# Editing an antibody against a Streptomyces ANTAR domain-containing protein

This site on an ANTAR domain-containing protein from Streptomyces poses a mixed chemical problem: oily helical side chains lie beside positive charges and a loop with exposed backbone. A binder must cover the former while compensating the polar groups for any water it displaces.

Target sequence: MAEVVELRATNQQLGRAMASRAVIDQARGMVMALALCSSENAWDLLVGVSQHCNIKLRDVAAALVATTKGRTLPEPIRRELRRALRRFHAADRR

Starting antibody Fv: VH: QITLKESGPTLVKPTQTLTLTCTFSGFSDDPLATHDSWIRQPPGKALEWLALIPFGTIVINNPSLKSRLTVTKDTSKNQVVLTMTNMDPVDTATYYCARADSSTKRTYWGQGTLVTVSS VL: DIQMTQSPSSLSTSVGDRVTITCRASQGIDKYLAWYQQKPGKAPKLLIYEASTLQSGVASRFSGSGSGTDFTFTISSLQPEDVATYFCQQNDDAPLTFGQGTKLEIK

All structures and binding effects here are computed, not measured. Binder residues carry H: (heavy chain) or L: (light chain), and target residues have no prefix. Numbering is sequential along each chain. Each trial edits the parent sequence, meaning the best design so far.

## L:Y32Q/L:D93Q

Is L:Y32Q/L:D93Q a downgrade from the start? Yes, a large one is predicted. L:Y32 in CDR-L1 lies against R71, and L:D93 in CDR-L3 forms a salt bridge with K69. The glutamines remove both ring and charge. Either loss could matter, and the variant cannot be placed reliably on the target.

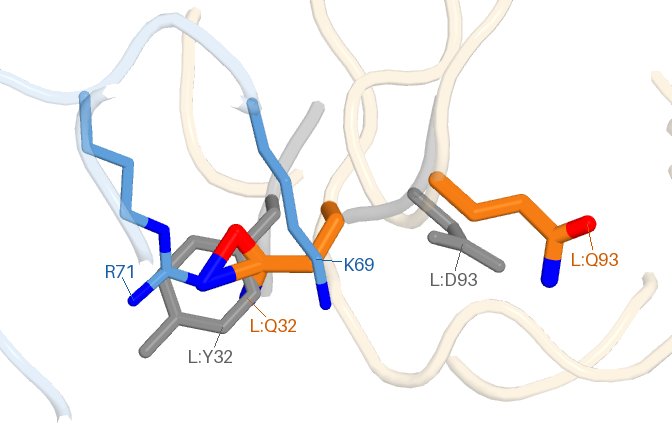
L:Y32Q/L:D93Q near K69 and R71, with old side chains gray, new ones orange and target residues blue. Dashes in these pictures mark polar contacts in a single prediction; the text counts only contacts that most of the models share.

## H:S102D/L:D93Y

Will H:S102D/L:D93Y bind worse? Yes, far worse, by prediction. H:S102 in CDR-H3 touches T72 and hydrogen-bonds to R78. Aspartate might seem to suit that arginine, but the accompanying tyrosine gives up the charge pairing with K69. Without a dependable structure, the blame cannot be divided.

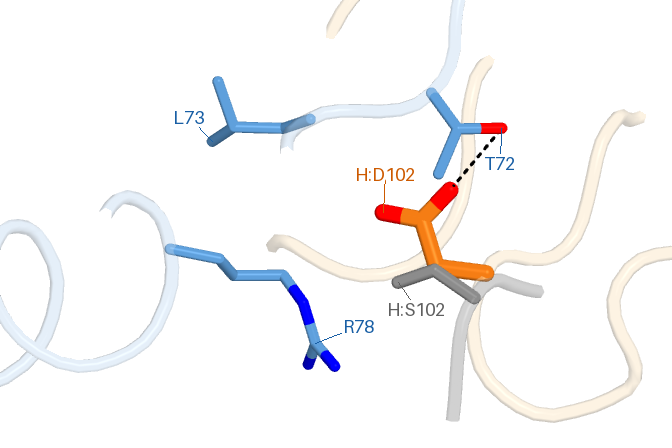
H:S102D beside T72, L73 and R78.

## H:F55L/H:I60V

What does H:F55L/H:I60V do to affinity? It raises predicted affinity, and both edits enter the parent sequence. In CDR-H2, H:F55 contacts M30, L34, L64 and T67, whereas leucine keeps only L34 and T67. H:V60 preserves the contact with T68, and H:I58 reaches L34 as H:L32 leaves it. Smaller hydrophobic side chains may seat the loop better, though neither edit is tested alone.

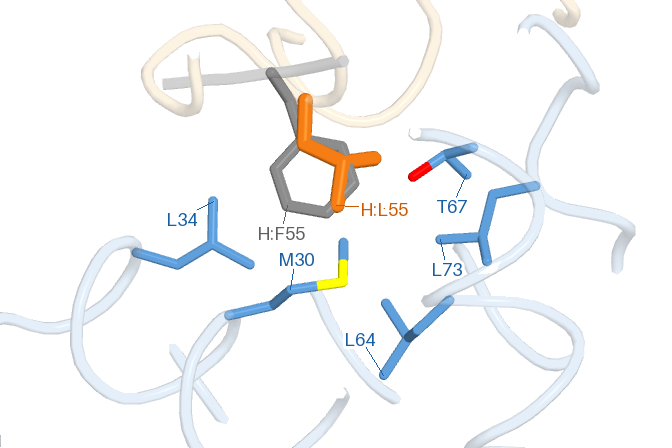
H:F55L among M30, L34, L64, T67 and L73.

## H:H35Q/L:D93W

Imagine the parent sequence with H:H35Q/L:D93W: how would affinity compare? It is predicted to be lower. In this parent, H:H35 of CDR-H1 rests against R71 and T72. Glutamine hydrogen-bonds to the backbone of T67 and R71, while L:93 only grazes K69 as either aspartate or tryptophan. These contacts do not explain the decline, though losing a negative charge might contribute.

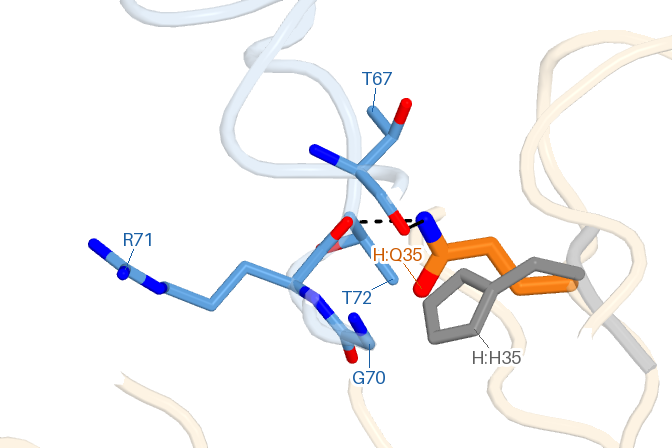
H:H35Q with T67, G70, R71 and T72.

## H:A33G/L:A94H

Does H:A33G/L:A94H reduce affinity? No, computed affinity stays about level, and the parent sequence is retained. Glycine loosens the CDR-H1 contact with R78. In CDR-L3, where alanine hardly reaches K69, histidine lies against it and hydrogen-bonds to the T68 backbone. L:D92 gains a salt bridge with R71, while H:H35 and H:S102 leave T72. Gains and losses may cancel.

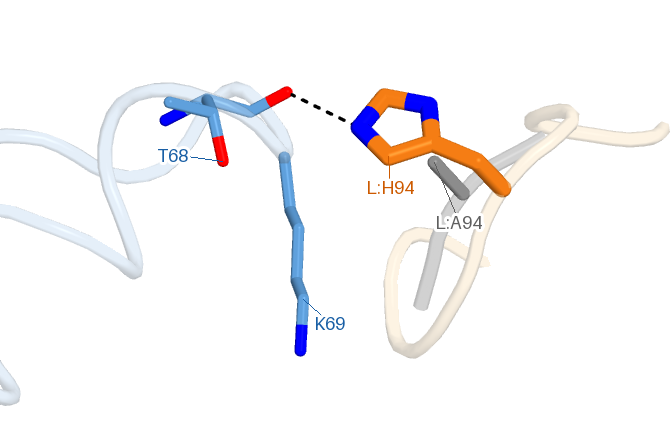
L:A94H next to T68 and K69.

## H:A33K/H:L52G

How does H:A33K/H:L52G affect binding? It impairs modelled binding. Lysine keeps alanine's contact with R78 but brings like charges together. Glycine removes the CDR-H2 leucine that covers T68, K69 and G70. Repulsion and lost packing are both plausible costs.

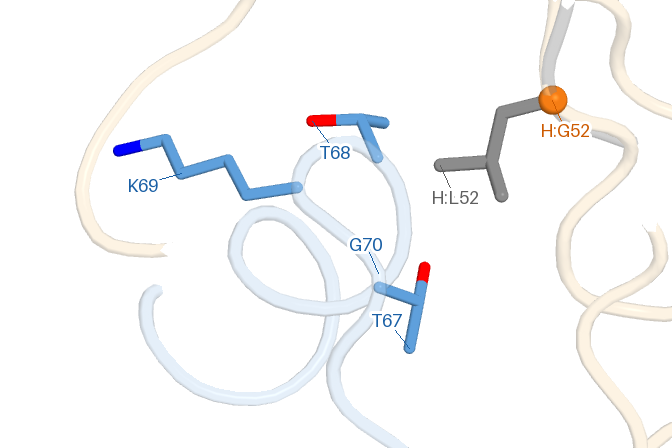
H:L52G beside T67 through G70.

## H:L52Y/H:S102G

Should H:L52Y/H:S102G count as a downgrade? Yes, it is a predicted downgrade. Tyrosine retains leucine's contacts and adds hydrogen bonds to the backbone of T68 and K69. Glycine, however, loses serine's bond to R78 and only brushes T72. That loss may outweigh the new bonds, or the ring may itself fit poorly.

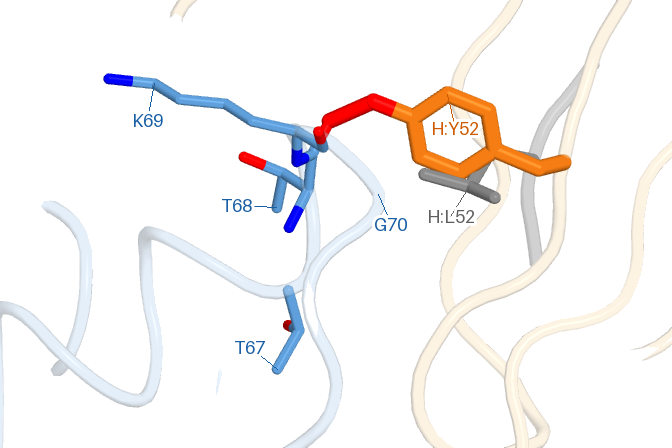
H:L52Y beside T67 through G70.

## L:N91Q

Is L:N91Q going to bind worse? Yes, it is expected to. Both amide residues at this CDR-L3 position hydrogen-bond to R71 through their own backbone, so the contacts offer no explanation. The longer side chain may be harder to accommodate.

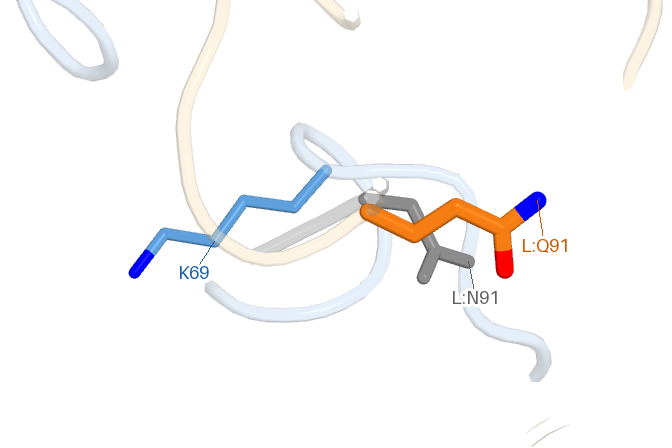
L:N91Q near K69, with the old binder superimposed on the new pose.

## H:I58G

What happens to affinity with H:I58G? Predicted affinity is roughly unchanged, and the edit is not kept. Glycine gives up isoleucine's hydrophobic contacts with M30 and L34. Neighbouring H:T57 now meets L34, and L:D92 forms a salt bridge with R71, which may compensate.

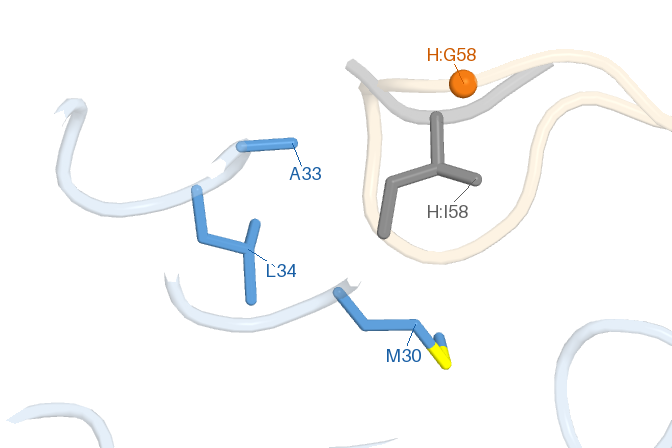
H:I58G facing M30, A33 and L34.

## H:I58V/L:N91H

How would a version differing only by H:I58V/L:N91H compare? Its predicted affinity is far lower, and no trustworthy pose emerges. Valine trims the side chain facing M30 and L34, while histidine puts a ring on the residue bonded to R71. Since H:58 tolerates glycine and L:91 fares poorly with glutamine, histidine is the likelier cause, though it is not isolated.

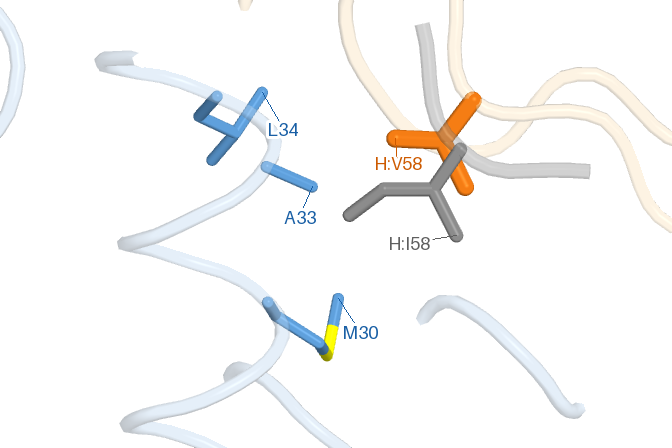
H:I58V facing M30, A33 and L34.

## H:P54A

Does H:P54A reduce affinity? No, it raises computed affinity and joins the parent sequence. Proline in CDR-H2 touches T67 and T68, and alanine keeps only T67. H:L52 withdraws from K69 and G70, while L:N91 gains a hydrogen bond to the G70 backbone and the L:D92 backbone bonds to R71. Removing proline's rigid ring may let the interface settle more comfortably.

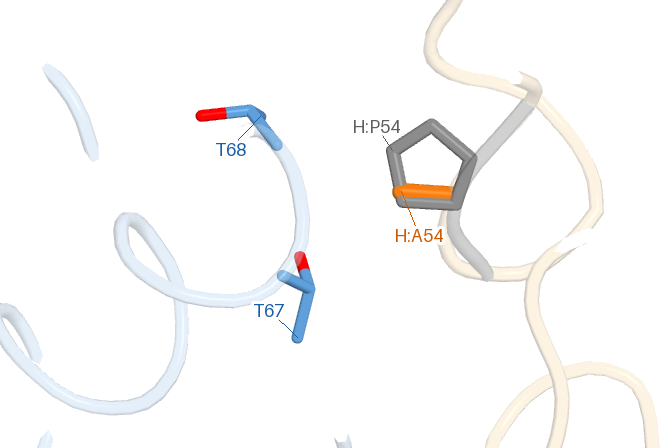
H:P54A against T67 and T68.

## H:D30F/H:L52Y

What does H:D30F/H:L52Y do to binding? It severely impairs predicted binding, leaving the new contacts uncertain. Phenylalanine cannot replace the salt bridge between H:D30 in CDR-H1 and R82, and tyrosine adds bulk where leucine meets T68. Either edit could be costly.

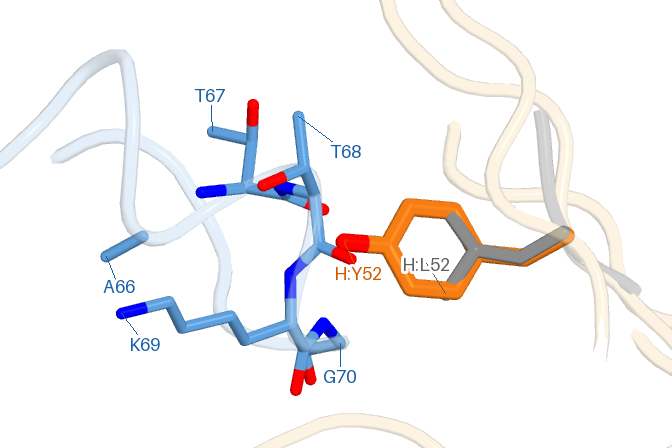
H:L52Y near A66 through G70, with the variant superimposed on the earlier pose.

## H:H35E/H:L55F

Is H:H35E/H:L55F a step down? Yes, a steep one is predicted. Glutamate loses the hydrogen bond that histidine makes to the G70 backbone in this parent. Phenylalanine adds L64 and L73 to leucine's contacts, but the binder shifts, pulling H:L32 off R78 and L81, and H:A33 off R78. A carboxylate cannot donate hydrogen bonds to backbone carbonyls, which may matter alongside the ring's bulk.

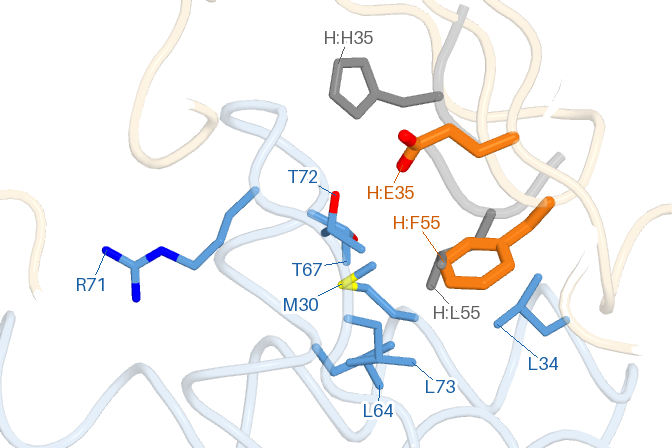
H:H35E/H:L55F with M30, L34, L64, T67 and R71 through L73.

## H:H35N/L:D93E

Will H:H35N/L:D93E bind worse? No, it is predicted to bind better, and both edits are kept. Asparagine stays against G70 but trades histidine's hydrogen bond there for bonds to the backbone of T67 and R71. L:E93, like aspartate, only skims K69. H:L55 gains L73 and L:N91 leans on R71, although the light-chain hydrogen bonds gained with H:P54A disappear. Glutamine makes similar bonds in the lower-ranked H:H35Q/L:D93W, so the shorter amide, the retained charge or both may explain the difference.

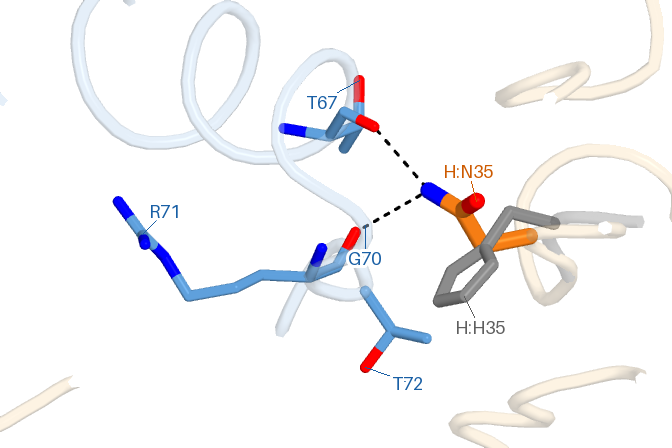
H:H35N with T67, G70, R71 and T72.

## L:D30N/L:A94L

What does L:D30N/L:A94L do to affinity? It leaves modelled affinity about the same, so the parent sequence stands. L:30 in CDR-L1 makes no lasting target contact in either form. Leucine reaches K69 more fully than alanine, without evident benefit.

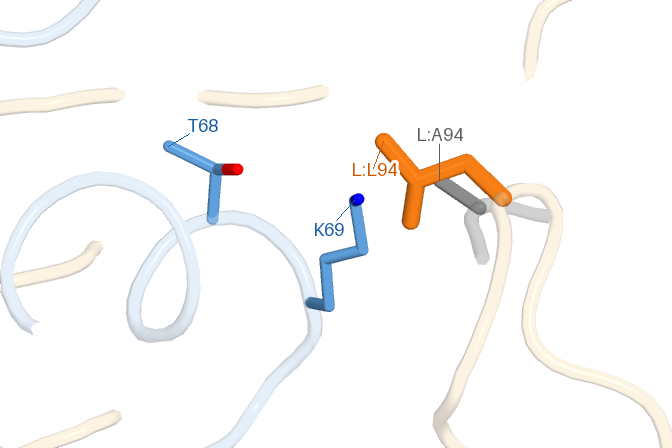
L:A94L next to T68 and K69.

## What this target wants

The best design carries H:H35N/H:P54A/H:F55L/H:I60V/L:D93E. It is predicted to bind far better than the start, with a confidently modelled interface.

Final sequence: VH: QITLKESGPTLVKPTQTLTLTCTFSGFSDDPLATNDSWIRQPPGKALEWLALIALGTIVVNNPSLKSRLTVTKDTSKNQVVLTMTNMDPVDTATYYCARADSSTKRTYWGQGTLVTVSS VL: DIQMTQSPSSLSTSVGDRVTITCRASQGIDKYLAWYQQKPGKAPKLLIYEASTLQSGVASRFSGSGSGTDFTFTISSLQPEDVATYFCQQNDEAPLTFGQGTKLEIK

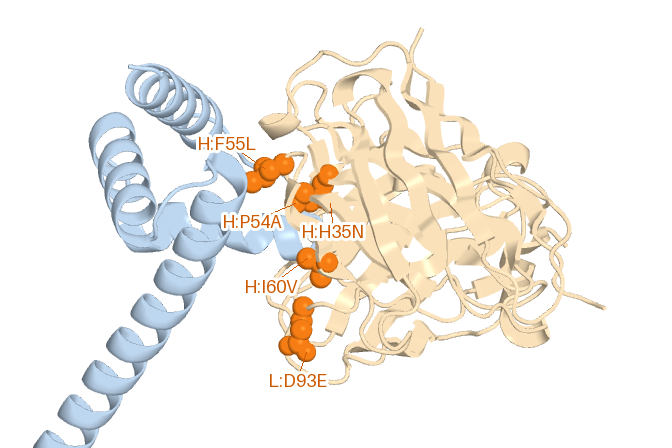
The final complex, with the target pale blue, the binder pale orange and side chains that differ from the start as orange spheres.

The predictions favor modest hydrophobic side chains in CDR-H2: H:L52 and H:V60 on T68, H:A54 on T67, and H:L55 against L34, T67 and L73. Along the arginine-bearing helix, the best design keeps acidic H:D30 paired with R78 and R82, nonpolar H:L32 and H:A33 for packing, and the H:S102 hydroxyl for R78.

Around the target's loop, the predictions favor short amides at H:35 and L:91, with H:N35 bonding to backbone, aromatic L:Y32 on R71 and L:L96 on K69. An acid at L:93 also appears preferable, although, as at most positions, the evidence comes from paired edits. H:58, L:30 and L:94 tolerate some change.

The predictions argue against enlarging L:N91 and, less directly, against lysine at H:33, glutamate at H:35, glycine or tyrosine at H:52, and removing the charge at H:30. Extra contacts alone are a poor guide to predicted affinity here.